Editing a nanobody against a Bacillales phosphatase-domain protein

The target is a tyrosine specific protein phosphatases domain-containing protein from Bacillales: MIHQPPDWDSKFGYSEILKEQLYIGGEDDIDELLYGTIESRNLNGKGSFFESPMPQIDTWIDLRDHRPNNRKIYIPTEVEYFSLPFADGSYIEAEQILPKAKEVLTNKLNNGNRVLVTCHQGRSRSALLVLWYLAETLGSYSEAFKVLKDKRYIIKPDRNFSPFLEEWKRIYL

The starting nanobody, numbered sequentially rather than by an antibody scheme, is: QLQLVESGGGLVQAGGSMRLSCAASRNDDIRLYGWHRQAPGKQRELVAKIAVRSIDYADSVKGRFTISRDNTKNTVYLQMNSLKVEDTAVYYCAALVREDMEYYWGQGTQVTVSS

Predicted structure:
């Protein structure tokens, strides 16, 4: 199969990185995983379906920087929400936030939680976090990158994040 | 399918020691073994994990517990020393299989620490 450049309209969806346990996506992919079905987009005002199905995730790590036009999403009470914002392409902000985000992600996955990691498009900031987790978990940056790219070929961490990637290449041989 | 079988649990007095074993049924490409525990009424928590390049422990067990693996036997161990009543839990073995990025879990072994 020939891999082609991604089409950047909003139709790509979420990607499963650890089977039934870790997902990565953009802000347009959140409803499907929070509410477990396509009907979840109609749950505001309809209690029965929303109240019956278990969400596919129990943890949402949201890396979007705070903007007035961010998509607003109702979070079910059974889903734990972590706002860990940093601007895409901001190395300085990423350096401040990413270690805590990695700690939260790692702890939740070790406890058996079902986790969604998002930013705006699930390409840069969320890929950066998940890549670090995979590199540590697999003990190899090259294997981590291959796994992530094979499961979500549209990932492309911002070039300003390259110092993180170069360090992880050295640490996780 | 990969099966994980824990053994070595039981009753022990506080201050004592116990070793848990977890045998994998196949020689799969297992990239990470972990020991987790679940006390009554609590969420399951990581105790220790061993990956290709790292070993990590929960703060509550550092210095008392040691994880190790024997790749020739497809077995991971948890040596538990200086046991406390708070260590009472069902202990679960976990393994991450590289082929499909799937975690497999054992059925658990009870550890009970009496005062």
């Amino acid at each position: 199969m020939i891999h082609q450049p991604p089409d950047w309209d909003s139709k790509f969806g979420y990607s499963e990185i650890l089977k039934e346990q870790l997902y990565i996506g953009g802000e347009d992919d959140i409803d499907e995983l929070l509410y477990g079905t396509i009907e979840s987009r109609n749950l505001n005002g309809k209690g029965s379906f929303f109240e019956s199905p278990m969400p596919q995730i129990d943890t949402w790590i949201d890396l979007r920087d705070h903007r007035p036009n961010n998509r607003k999403i109702y979070i079910p009470t059974e889903v734990e929400y972590f706002s860990l914002p940093f601007a895409d392409g901001s190395y300085i902000e990423a350096e401040q936030i990413l270690p805590k985000a990695k700690e939260v992600l790692t702890n939740k996955l070790n406890n058996g939680n079902r986790v969604l990691v998002t930013c705006h498009q699930g390409r840069s900031r969320s890929a950066l976090l998940v890549l670090w987790y995979l590199a540590e978990t697999l003990g190899s940056y090259s294997e981590a990158f291959k796994v992530l790219k094979d499961k979500r070929y549209i990932i492309k961490p911002d070039r300003n994040f390259s110092p993180f990637l170069e360090e992880w290449k050295r640490i996780y041989l | 399918q990969l099966q994980l079988v824990e053994s070595g649990g039981g009753l022990v007095q506080a201050g004592g020691s116990m070793r848990l074993s977890c045998a994998a049924s196949r020689n799969d490409d297992i990239r990470l073994y972990g020991w987790h525990r679940q006390a009554p009424g609590k969420q399951r928590e990581l105790v220790a994990k061993i990956a290709v390049r790292s070993i990590d422990y929960a703060d509550s067990v550092k210095g008392r517990f040691t994880i190790s693996r024997d790749n020739t036997k497809n077995t991971v161990y948890l040596q538990m020393n200086s046991l406390k009543v708070e260590d009472t839990a069902v202990y679960y073995c976990a393994a991450l299989v590289r082929e499909d990025m799937e975690y497999y879990w054992g059925q658990g072994t009870q550890v009970t620490v009496s005062s």

All structures and outcomes here are computed predictions, untested by experiment.

1. Binder R53 in CDR2 grazes target G139 and L173, while binder L96 in CDR3 grazes target L18 and T137. Where does R53->W with L96->T land relative to the starting design, our first incumbent? Far below it, in the prediction. No reliable binding pose emerges, so neither edit can be singled out.

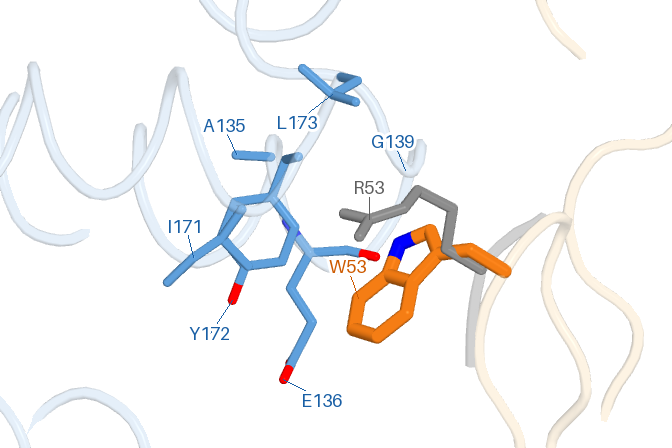
R53->W is overlaid on the earlier pose, with the old side chain gray, the new one orange and target residues, including G139 and L173, blue. These views use one predicted model apiece and draw its polar contacts as dashes; the text goes by what most predictions agree on, which may be fewer bonds.

2. Binder M101 in CDR3 rests against target L18, L138, V147 and K151, and its backbone hydrogen-bonds to that of target K19. Is M101->L harmful or helpful to the complex? It is predicted to be very harmful. The nanobody cannot be placed with confidence. Leucine is also hydrophobic, so its shorter, branched shape may be the problem.

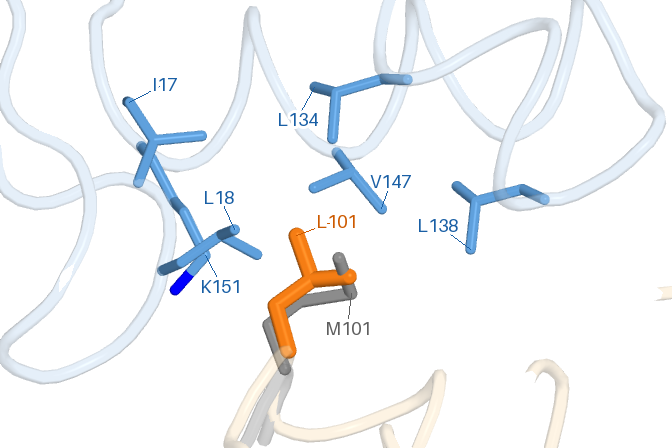
M101->L is shown among target L18, L138, V147 and K151.

3. Binder L32 in CDR1 lies against target T137. How would you characterise binding after L32->F? Predicted binding is severely impaired. There is no dependable pose, and so no contacts to explain why the aromatic ring fares badly in this design.

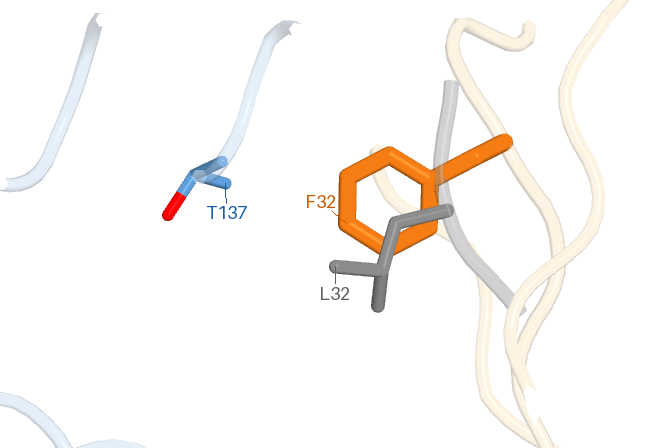
L32->F is shown beside target T137.

4. Binder Y103 in CDR3 brushes target L18, Q21, Y133 and T137. Would Y103->H compromise the nanobody's hold? Yes, the hold is expected to suffer badly. The complex has no trustworthy arrangement. Perhaps the smaller, more polar ring covers this partly hydrophobic surface less well.

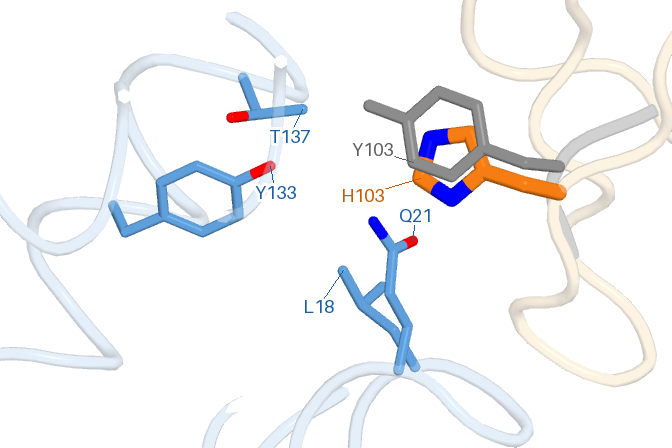
Y103->H is shown with target L18, Q21, Y133 and T137.

5. Binder M101 occupies the patch around target L18 and V147, and binder E102 lies against target K19, forming a salt bridge. Where does M101->D with E102->Y land relative to the incumbent? It is predicted to fall far below, without a reliable pose. A charge in a hydrophobic patch and a lost salt bridge are both plausible causes, which this trial cannot separate.

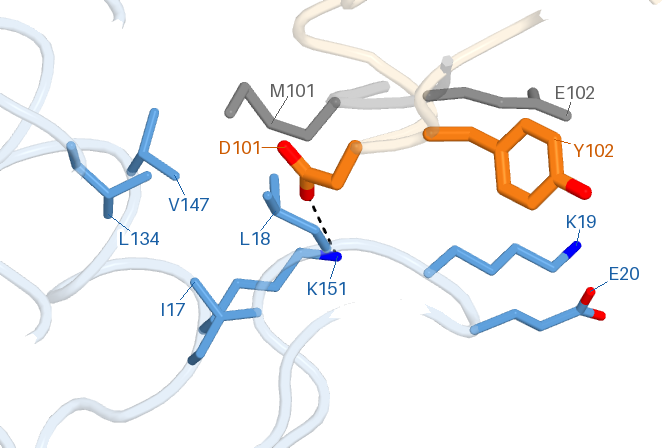
M101->D and E102->Y are shown with target L18, K19, V147 and K151.

6. Binder R98 in CDR3 forms a salt bridge with target E143. Is R98->L harmful or helpful? Helpful, by prediction, and the variant becomes the incumbent. Binder L98 settles against target L138, suggesting that covering this helical leucine is worth more than a salt bridge from this position.

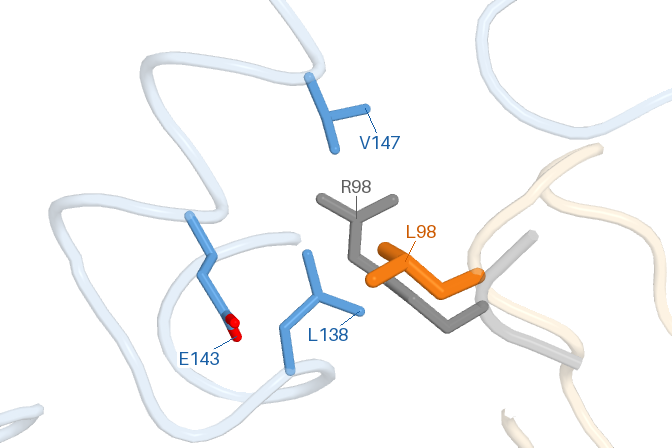
R98->L is shown with target L138, E143 and V147.

7. Binder M101 still contacts target L18, L138, V147 and K151. How would you characterise binding after M101->I? Modelled binding is greatly impaired, and no convincing pose is found. Isoleucine branches next to the backbone and may be unable to follow methionine's path into the patch.

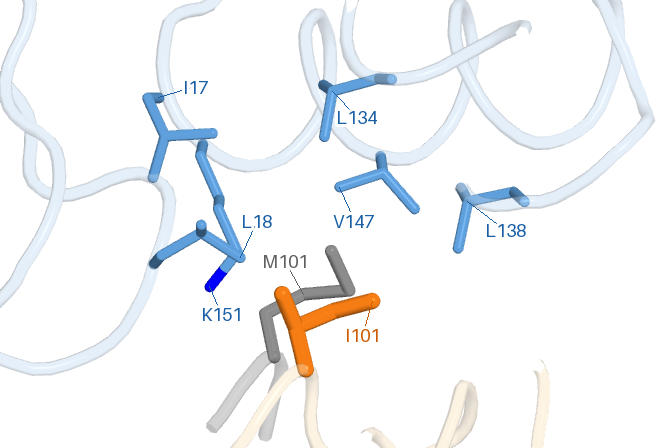
M101->I is shown among target L18, L138, V147 and K151.

8. Binder V52 in CDR2 only skims target L138. Would V52->I compromise the hold? Unlikely; the predicted hold stays about the same, and the incumbent remains. Binder I52 makes no lasting target contact, so its extra carbon apparently adds little.

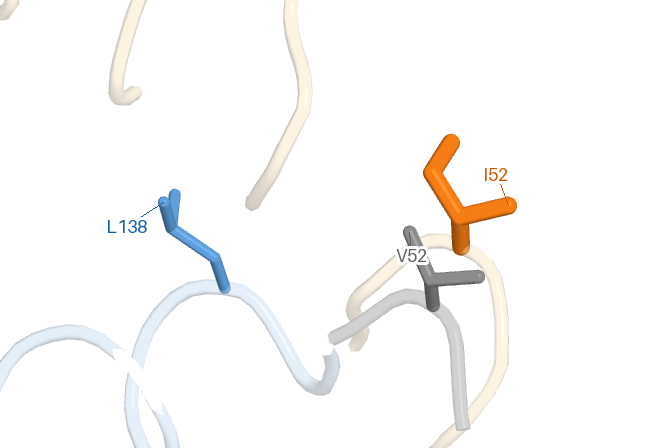
V52->I is shown near target L138.

9. Binder M101 spans target L18, L138, V147 and K151 and bonds to the backbone of target K19. Where does M101->L land now that the incumbent carries L98? Below it, as computed. Binder L101 keeps target V147 and K151 but loses the rest, including the backbone bond, which suggests inadequate reach. A new hydrogen bond from binder R53 to the backbone of target I171 does not compensate.

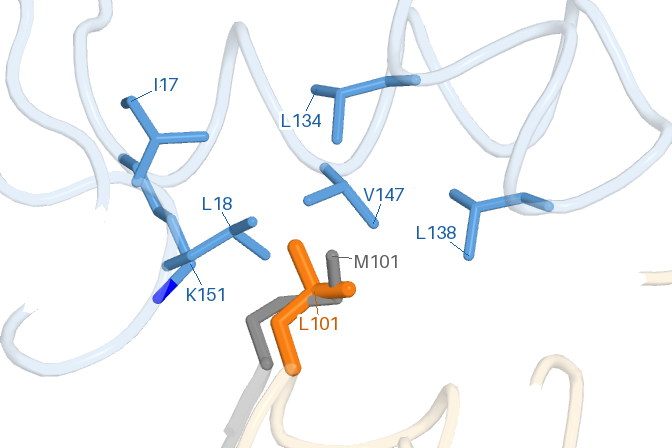
M101->L is shown with target L18, L138, V147 and K151.

10. Binder R31 in CDR1 leans on target L138 and now forms a salt bridge with target E143, while binder M101 fills its usual patch. Is R31->P with M101->F harmful or helpful? The prediction is very harmful, with no credible pose. Proline removes the charge and may distort the loop, and phenylalanine may be too bulky. Either could be responsible.

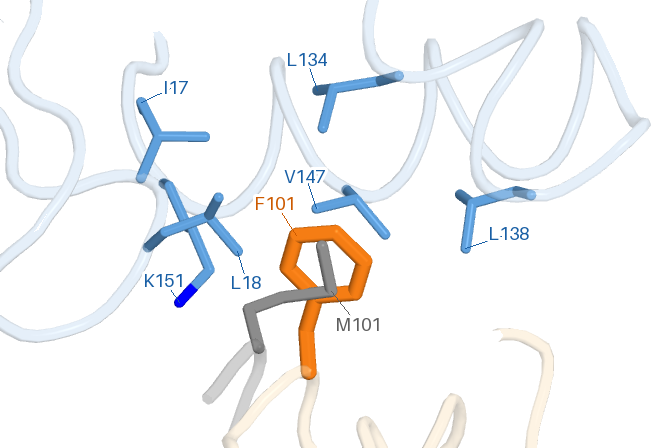
M101->F is shown among target L18, L138, V147 and K151.

11. Binder A51 in CDR2 just reaches target T137, and binder E102 pairs with the charge of target K19. How would you characterise binding after A51->V with E102->Q? Predicted binding is greatly improved, and both edits enter the incumbent. Binder V51 presses on target L138, while binder Q102 stays against target K19 without the salt bridge. In the binder's framework, Q43 gains contact with target N111, and R44 hydrogen-bonds to the backbone of target N110 and, through its own backbone, to target N111. Better hydrophobic cover and closer framework seating may both help, but neither edit can take the credit alone.

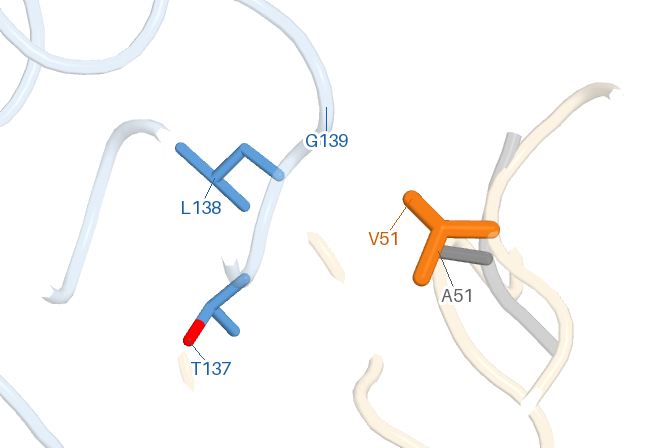
A51->V is shown with target T137, L138 and G139.

12. Binder L96 lightly touches target L18, T137 and L138. Would L96->F compromise the hold? Yes, the modelled hold is much weaker. Binder F96 packs more fully against those residues, and binder M101 gains target I17. However, binder V51 loses target L138, binder Q43 loses target N111, and binder R44 loses its bond to target N110. The ring may fill its own space by wedging other parts of the interface apart.

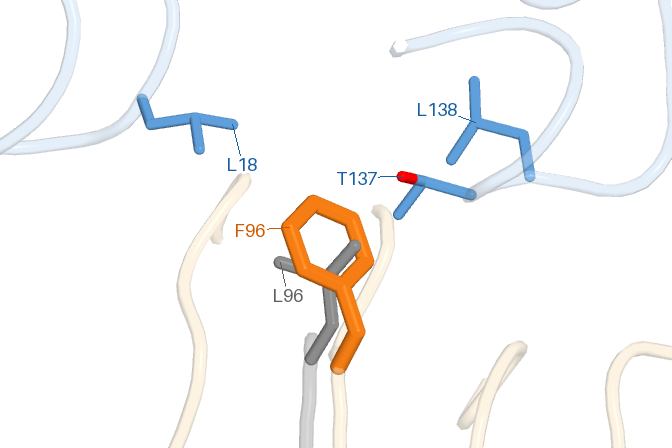
L96->F is shown with target L18, T137 and L138.

13. Binder L32 rests on target T137, and binder L96 skims target L18, T137 and L138. Where does L32->F with L96->I land? On par in the prediction, so the incumbent stays. Binder F32 keeps target T137, and binder I96 grazes target Y133 and T137. Binder Y103 trades target L18 for a hydrogen bond to target N110, while binder R44 loses its bond there. These shifts may cancel. Given trial 3, the effect of F32 seems to depend on the surrounding sequence.

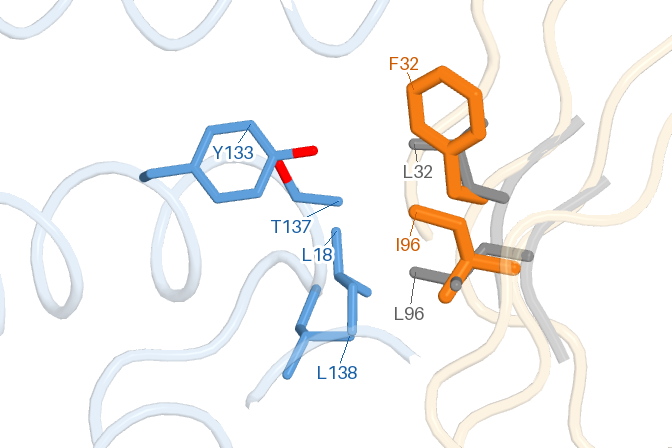
L32->F and L96->I are shown with target L18, Y133, T137 and L138.

14. Binder V52 has no persistent target contact, while binder M101 lies against target L18, V147 and K151. Is V52->A with M101->D harmful or helpful? It is computed to be very harmful, leaving the pose unresolved. Aspartate in a hydrophobic patch is a reasonable suspect, although no trial isolates it.

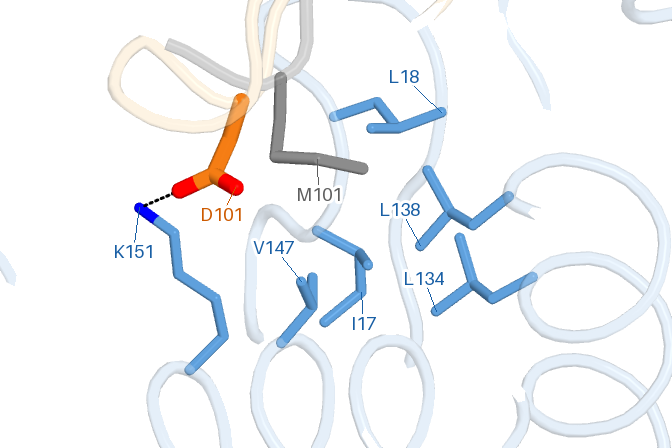
M101->D is shown among target L18, L138, V147 and K151.

15. Binder M101 touches target L18, V147 and K151 and bonds to the backbone of target K19. How would you characterise binding when this incumbent takes M101->I? Predicted binding is sharply impaired. Binder I101 keeps these contacts, but binder L32 loses target T137, and binder H36 replaces R44 in bonding to the backbone of target N110. The branched side chain may shift how the nanobody sits.

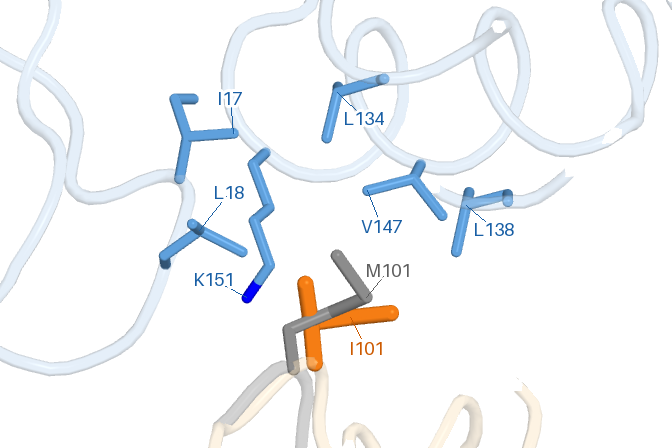
M101->I is shown with target L18, V147 and K151.

16. Binder S54 in CDR2 makes no consistent contact with the target. Would S54->R compromise the hold? Unlikely; the hold is predicted to tighten, and this variant becomes the incumbent. Binder R54 hydrogen-bonds to the backbone of target I171 and lies against target Y172. Arginine's length probably lets it reach a surface that serine cannot.

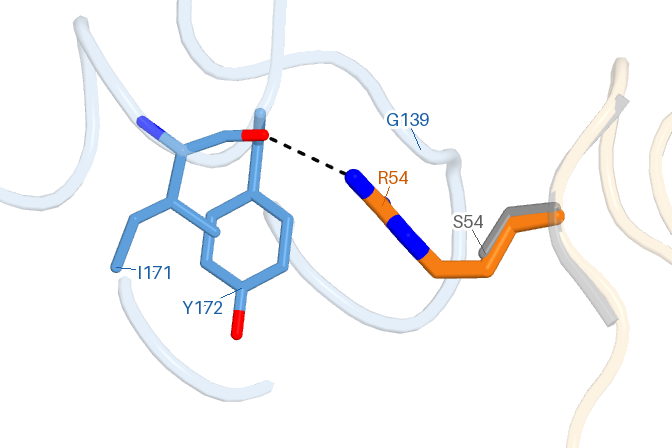
S54->R is shown with target G139, I171 and Y172.

17. With R54 in place, binder M101 contacts target L18, L138, V147 and K151 and keeps its backbone bond to target K19. Where does M101->I land now? Far below the incumbent, as modelled. Binder I101 retains all of these but target L138, and binder K49 loses its salt bridge with target E136. A poorer local fit again seems to disturb contacts elsewhere.

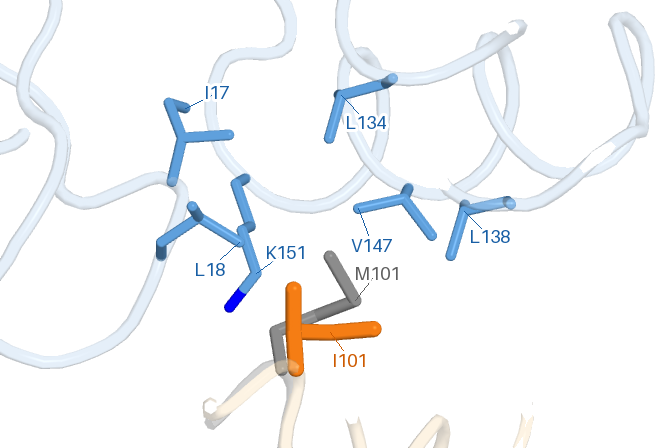
M101->I is shown beside target L18, L138, V147 and K151.

The best design carries A51->V, S54->R, R98->L and E102->Q, has a confidently modelled interface, and is predicted to be far better than the start: QLQLVESGGGLVQAGGSMRLSCAASRNDDIRLYGWHRQAPGKQRELVAKIVVRRIDYADSVKGRFTISRDNTKNTVYLQMNSLKVEDTAVYYCAALVLEDMQYYWGQGTQVTVSS

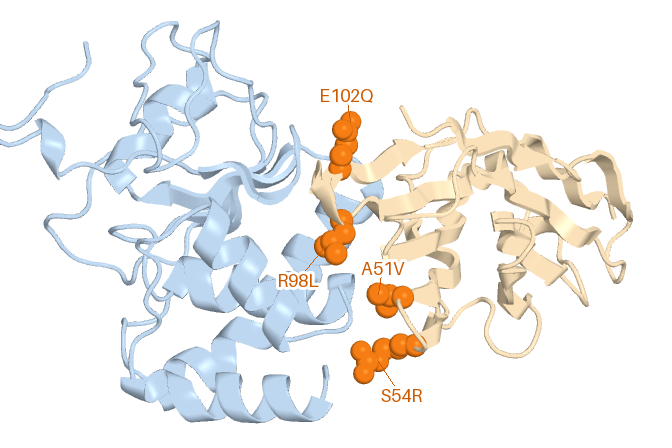
The final complex shows the target in pale blue, the binder in pale orange and the side chains changed from the start as orange spheres.

The predictions favor, above all, a flexible, unbranched methionine at binder position 101, lying against target L18, L138, V147 and K151 with a backbone bond to target K19. Leucine and isoleucine do worse there, as do the paired edits containing aspartate or phenylalanine. The predictions also favor covering target L138 with aliphatic side chains, binder L98 and V51, and reaching target I171 and Y172 with a long hydrogen-bond donor, binder R54. A neutral Q102 serves against target K19, at least alongside V51.

Around this core, the favored design has salt bridges from binder R31 to target E143 and from binder K49 to target E136. Binder L32 sits on target T137, binder Y103 on target L18, and framework residues H36, Q43 and R44 along target N110 and N111. The predictions argue against histidine at binder position 103 and a bulky ring at position 96, where added local packing comes with losses elsewhere in the interface.